Mutating a Nanobody Against a Putative Bacterial Nucleotidyltransferase

The target is a putative nucleotidyltransferase from bacteria: MHGSSWNSVRVTFPSLSLEEVVQRIRDSLPRLAQQLPLQRVVLFGSYARGRFTARSDIDLLVVYHAPPVADAFQRVRRAIPLRALEPHVYSVSEAQAVAAVLERMTRDGIVLFDS

The starting nanobody, numbered sequentially along its chain, is: EVQLLESGGGEVQPGGSLRLSCAASGFTFRNAQMSWYRQAPGKQREWVSTILLSGSTYYAESVKGRFTISRDNAKNTLYLQMSSLRAEDTAVYYCAALVISYDSGGYIVGGLRFYWGQGTLVTVKP

The predicted pose of the binder on its target:
Amino acid sequence: MHGSSWNSVRVTFPSLSLEEVVQRIRDSLPRLAQQLPLQRVVLFGSYARGRFTARSDIDLLVVYHAPPVADAFQRVRRAIPLRALEPHVYSVSEAQAVAAVLERMTRDGIVLFDS
Amino acid sequence: EVQLLESGGGEVQPGGSLRLSCAASGFTFRNAQMSWYRQAPGKQREWVSTILLSGSTYYAESVKGRFTISRDNAKNTLYLQMSSLRAEDTAVYYCAALVISYDSGGYIVGGLRFYWGQGTLVTVKP
């Protein structure tokens, strides 16, 4: 077989659309709620702005009630099986301590859960 | 129709105890994350405690060591045992349910749904 050109073809995975990312996170929220007492979940960053590429991280704010839980980050990773997921995980007290930063980061975000 | 009906509120002396109950119906209780919240007069509603499906429990710092959340899945009932009560515990206490929906095949469908009860008043006398 003759290819028209090059044997250096790069294989890339297709990026998920914003709607697909939102739906996958929503579908995972019941599993996450089984692991942490959720307060707030917000998709932000390039995905929420519609300015993402195949290499973009999926930035997700997760705030939970309770004192800091040592493995909270790992619980979020296990509950939301998205390869590009970049969780930003805070207890309520941690979130309050950096509230101005979090407000700026998530200003244009998509709220997926708020108790 | 989802219903959450709190009971067990009343007046108590400082240092006293009360047990709150929340009777739940209209959803599969064992599949819900259950919580207590409270609202003191003139204040915002605040989180008190949560019990996960696993039985793991979480408490606000202000109540840790004095309050115990528990659930009875056979009776579809959530409890809050309150002891060493203080004047600052005076509030309306609300049961809350974070409900997970399943289809007939047992797969999780839809998003989370959050429901509140109507509340029960706890008054700790000065």

All structures and binding effects described here are computed rather than measured.

The first design changes Q to F at position 33 in the binder's CDR1, where glutamine grazes target A33, L36, P37 and L38. Its affinity is estimated to be lower than that of the starting nanobody, which remains the incumbent, or best design so far. No reliable binding pose emerges, but the ring may be too bulky here.

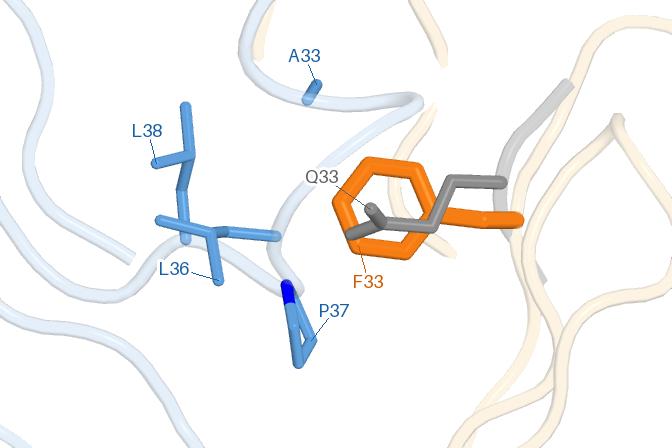
Q to F at position 33, with the old side chain gray, the new one orange and target A33, L36, P37 and L38 blue. These views use one predicted model apiece and draw its polar contacts as dashes; the text goes by what most predictions agree on, which may be fewer bonds.

The next design changes L to V at position 52 in CDR2 and I to S at position 100 in CDR3. The leucine rests on target Q35, the isoleucine on target P30 and Q34. With both mutations, binding is predicted to fall. The pose is uncertain, and either shorter side chain could be giving up packing.

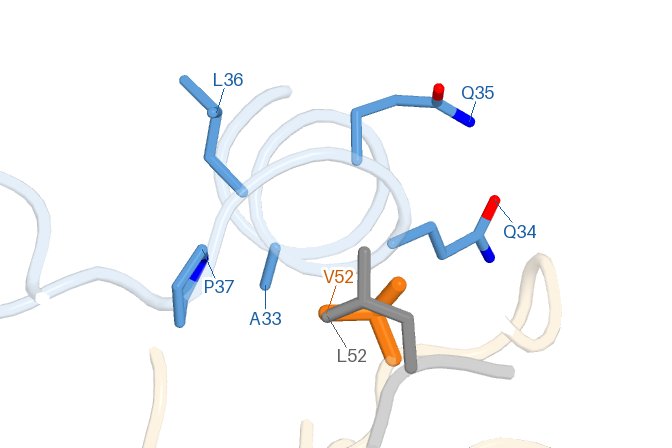
L to V at position 52, beside target Q35 and P37.

Q to F at position 33 is then paired with I to A at position 100, altering the residues beside target A33 and P30, respectively. The computed outcome is a loss of engagement. Without a dependable pose, the cost of the added ring cannot be separated from that of the trimmed isoleucine.

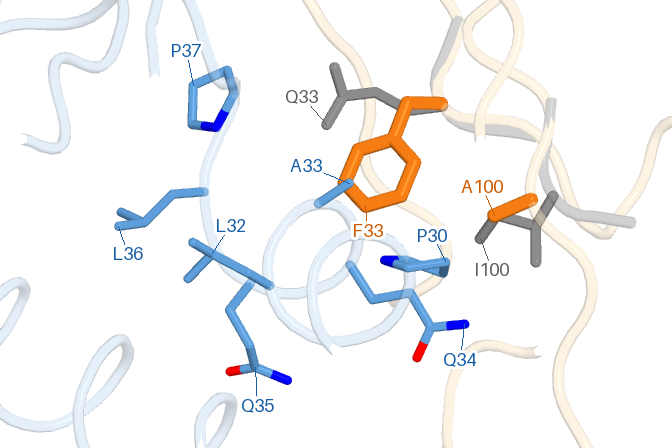
Q to F at position 33 and I to A at position 100, overlaid on the earlier pose near target P30, A33 and Q34.

Another design combines Y to T at position 58 in CDR2 with I to Q at position 100. The tyrosine lies against target P37 and A66 and hydrogen-bonds to target R75. The modelled complex appears less stable than the incumbent's. Its geometry is unresolved, though threonine probably cannot cover the surface that the ring does.

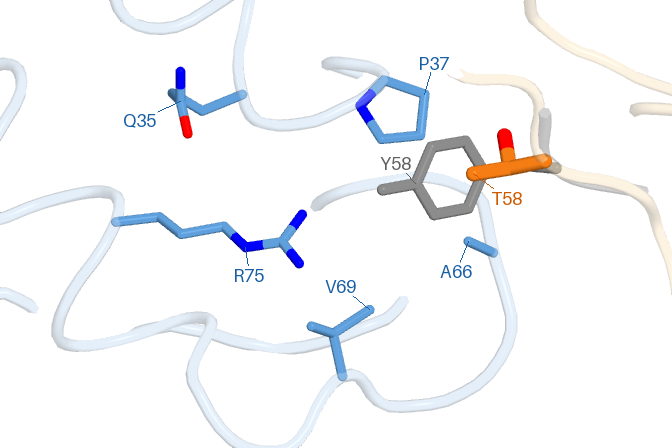
Y to T at position 58, with target P37, A66 and R75.

The same contacts are at stake with Y to R at position 58 and I to N at position 100. Estimated affinity is below the incumbent's, and no clear pose is found. Arginine might repel target R75, or polar asparagine might suit target P30 poorly.

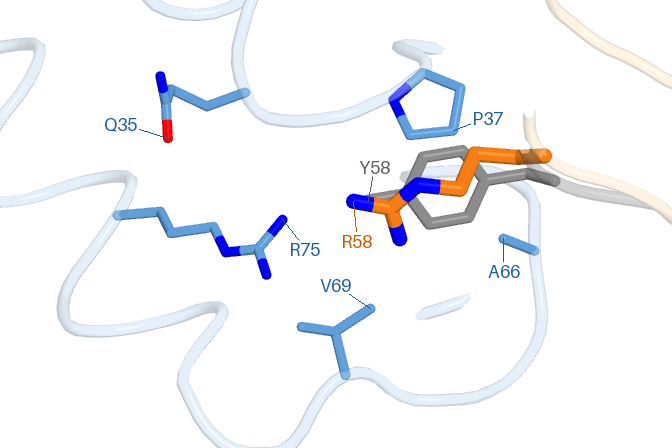
Y to R at position 58, near target P37, A66 and R75.

Next come L to Q at position 53 in CDR2 and L to V at position 112 in CDR3. Binder L53 touches target Q34, while binder L112 sits against target L29, P30, A33 and F113. Binding is expected to rise, and this design becomes the incumbent.

Binder Q53 now hydrogen-bonds to target Q34, which binder I100 no longer touches, and V112 keeps the leucine's partners except A33. The binder's unchanged Q33 gains hydrogen bonds to the backbone of target A33, L36 and L38. The amide pairing may help, or the smaller valine may let the binder settle closer, but neither mutation can be credited alone.

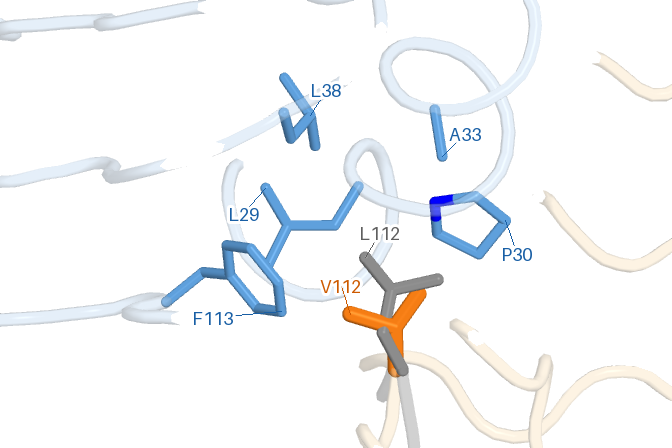
L to V at position 112, among target L29, P30, A33 and F113.

On this background, Y to F at position 58 removes the hydroxyl facing target R75, and G to E at position 111 replaces a CDR3 glycine that brushes target R26 and P30. The predicted result is weaker engagement. Binder F58 retains the ring's packing without the hydrogen bond, and E111 finds no lasting partner. Either change could be responsible.

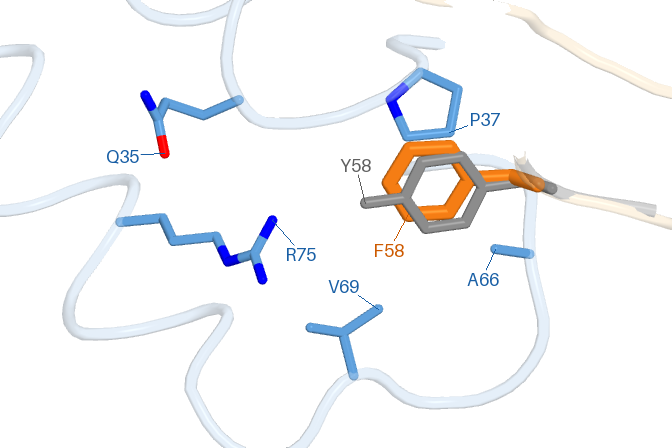
Y to F at position 58, beside target P37, A66 and R75.

G to K at position 111 alters only that lightly touching glycine. Carrying it, the modelled complex appears far less stable than the incumbent's. The lysine presses against target R26, so repulsion between positive charges is a likely contributor. The loop may also depend on glycine's flexibility, which glutamate would remove too.

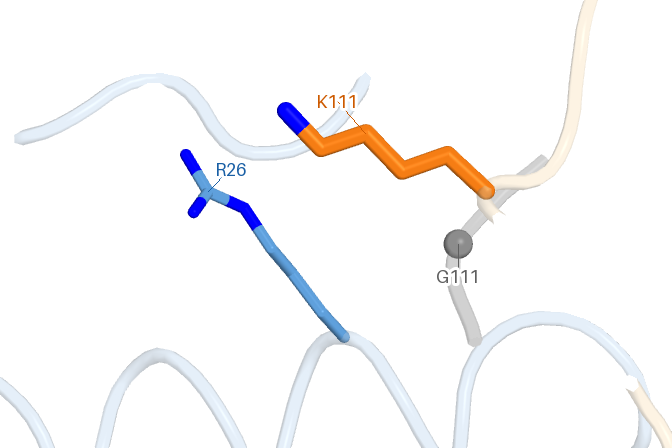
G to K at position 111, with target R26.

Y to D at position 58 exchanges the ring lying on target P37 and A66 for a short acid. Affinity is estimated to be far below the incumbent's, with no trustworthy pose. Any attraction to target R75 apparently cannot replace the ring's packing.

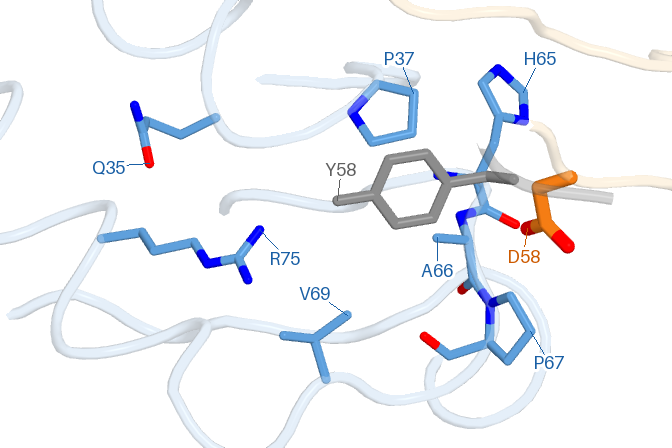
Y to D at position 58, near target P37, A66 and R75.

G to A at position 110 adds a methyl group where CDR3 skims target R26 and D27. Binding is predicted to go up, and the mutation is kept. The alanine itself only grazes R26, but neighboring binder V109 now packs against that arginine and forms backbone hydrogen bonds to target Q23 and D27, while binder V112 leaves target P30. Alanine may favor a loop shape that presents its neighbor to the target helix.

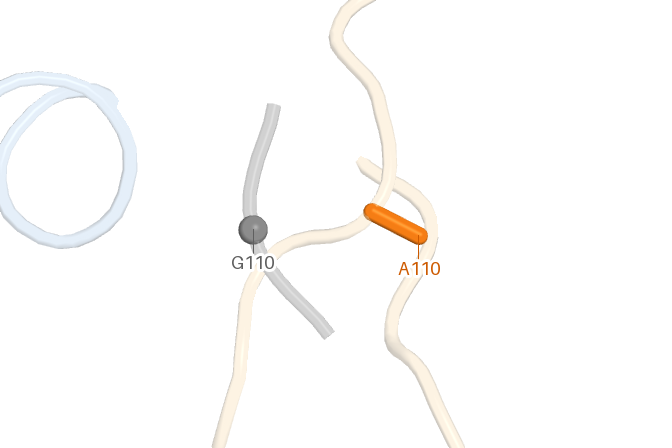
G to A at position 110, with the old binder overlaid on the new pose and no target residue close enough to draw.

Q to R at position 33 replaces the glutamine now bonded to the backbone of target A33, L36 and L38. The computed outcome is a large loss of engagement. No pose is convincing, but the longer, charged arginine probably cannot reproduce an amide's pattern of donating and accepting hydrogen bonds.

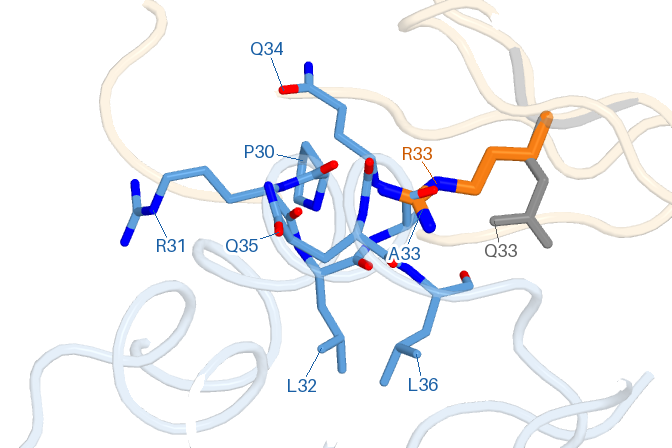
Q to R at position 33, overlaid on the earlier pose near target A33 and L36.

I to R at position 108 changes a CDR3 residue that currently rests on target Q23. The modelled complex appears more stable, making this design the incumbent. Arginine touches the same residue, so the contacts do not explain the gain.

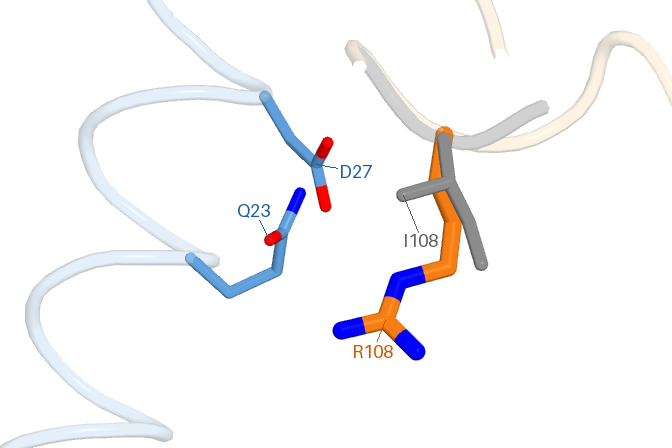
I to R at position 108, with target Q23 and D27.

The following design joins Q to Y at position 33, the backbone-bonding site, with L to D at position 98, where CDR3 meets target A33, L38 and F113. Estimated affinity is far lower than the incumbent's, and the binder's placement is uncertain. Losing the amide and forcing a charge onto a hydrophobic patch are both plausible causes.

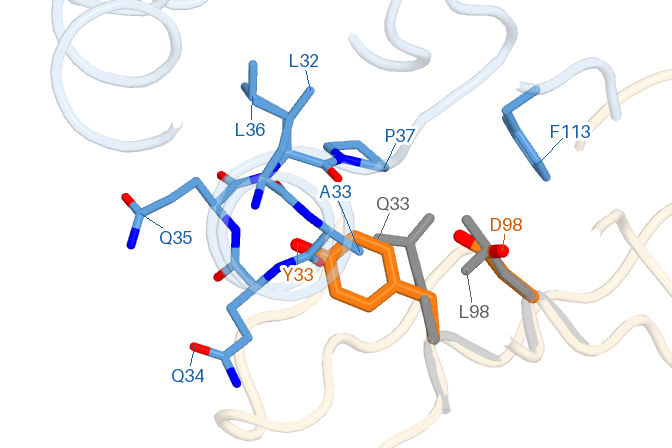
Q to Y at position 33 and L to D at position 98, overlaid on the earlier pose near target A33, L36 and F113.

Within CDR3, V to Y at position 109 accompanies F to W at position 114. Besides making its backbone bonds, the valine lies against target R26, D27 and P30, and the phenylalanine meets target F113 and S115. Binding is expected to drop sharply. No settled pose results, and either larger side chain might crowd the interface.

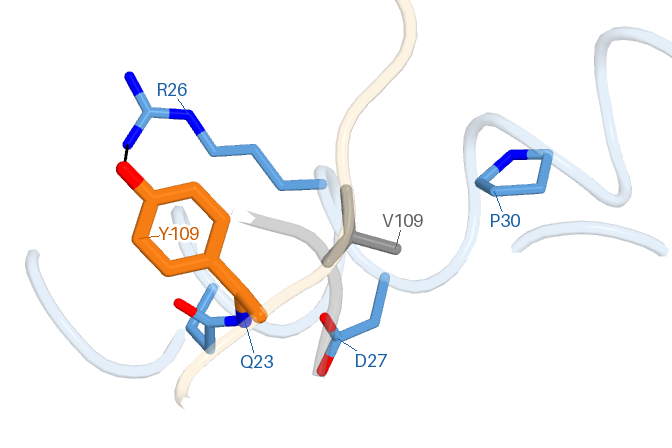
V to Y at position 109, among target Q23, R26, D27 and P30.

Also in CDR3, I to M at position 100 and Y to M at position 102 replace residues that touch target P30, the tyrosine only faintly. Engagement is predicted to weaken. Binder M100 still meets that proline and V112 regains it, but M102 has no steady partner. Binder V109 loses its bond to target Q23 and its packing against R26, and framework E61 parts from target P67. The loop may have shifted, disturbing contacts beyond the mutated sites.

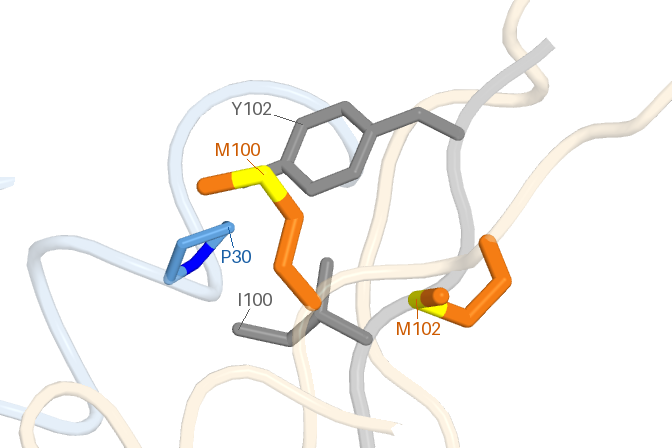
I to M at position 100 and Y to M at position 102, with target P30.

Y to F at position 58 now appears alone, deleting the hydroxyl that bonds to target R75. The modelled complex appears about as stable as the incumbent's, and tyrosine stays. Phenylalanine still covers target P37 and A66, suggesting that the ring matters more than the hydrogen bond. This points to binder E111 as the liability in the earlier pair, although the background has since changed.

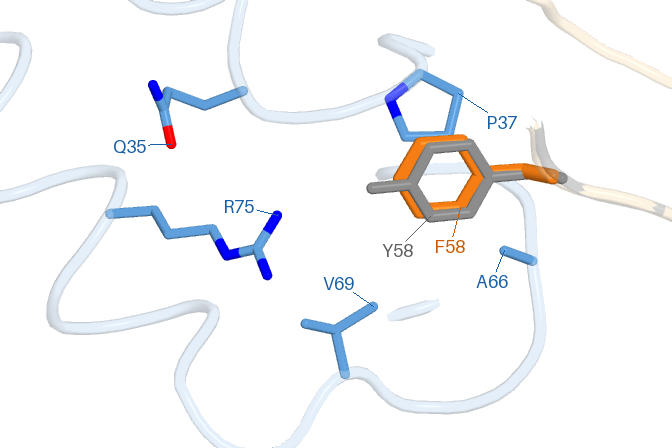
Y to F at position 58, with target P37, A66 and R75.

L to F at position 52 enlarges a side chain tucked against target Q35 and P37. Affinity is estimated to be far lower than the incumbent's, and no reliable pose is obtained. The site may fit leucine too closely to admit a rigid ring.

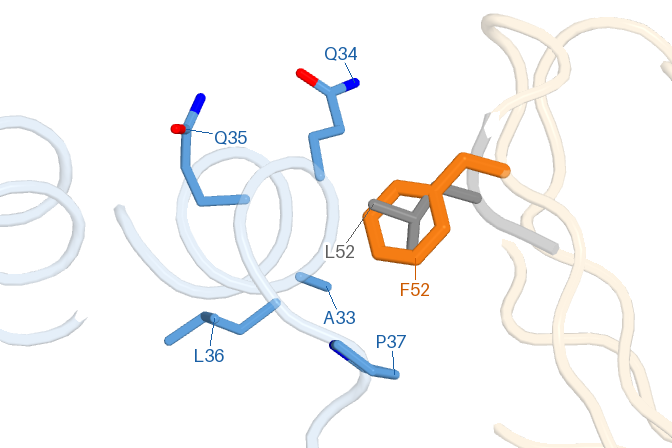
L to F at position 52, beside target Q35 and P37.

Q to R at position 33 returns with V to E at position 112, replacing the backbone-bonding amide and the valine on target L29 and F113. Binding is predicted to fall steeply, and the pose is undetermined. The arginine was already costly alone, so any harm from placing glutamate on a hydrophobic surface is conjecture.

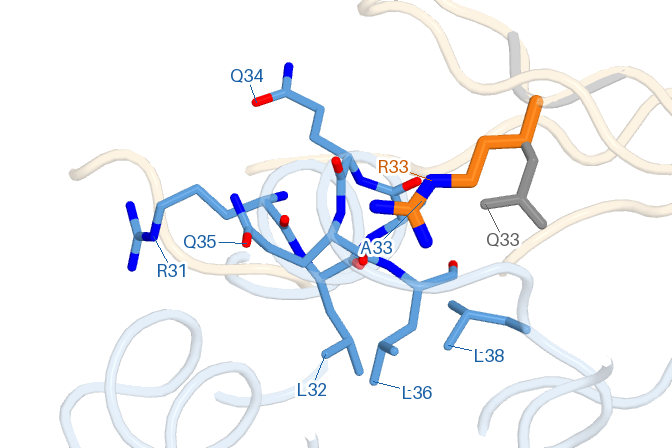
Q to R at position 33, overlaid on the earlier pose near target A33, L36 and L38.

The best design overall carries L to Q at position 53, I to R at position 108, G to A at position 110 and L to V at position 112. It is predicted to bind far better than the starting nanobody, through a confidently modelled interface.

Its sequence is: EVQLLESGGGEVQPGGSLRLSCAASGFTFRNAQMSWYRQAPGKQREWVSTILQSGSTYYAESVKGRFTISRDNAKNTLYLQMSSLRAEDTAVYYCAALVISYDSGGYRVAGVRFYWGQGTLVTVKP

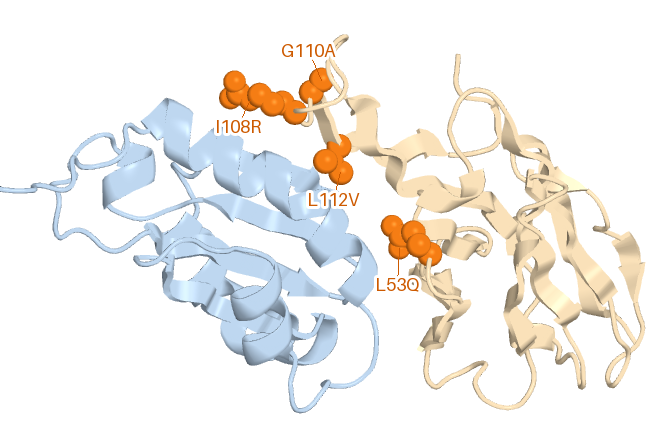
The final complex, with the target pale blue, the binder pale orange and the mutated side chains as orange spheres.

Against this target, the predictions favor glutamine at binder position 33, bonding to the backbone of target A33, L36 and L38. Around target P37 they favor leucine at binder position 52 and an aromatic ring at 58, whose hydroxyl seems optional. Hydrophobic binder residues L98, I100, V112 and F114 cover target L29, P30, A33, L38 and F113, while Q53 meets target Q34 and framework Y37, W47 and E61 meet the target loop from H65 to P67. Along the target helix, the favored binder has arginine at 108, valine at 109 with its backbone bonded to target Q23 and D27, alanine at 110 and glycine at 111.

The predictions disfavor aromatic residues or arginine at binder position 33, extra bulk at 52, loss of the ring at 58 and charge at 111, especially lysine beside target R26. On the weaker evidence of paired mutations, they also discourage acids at 98 and 112, replacement of I100, and larger side chains at 109 and 114.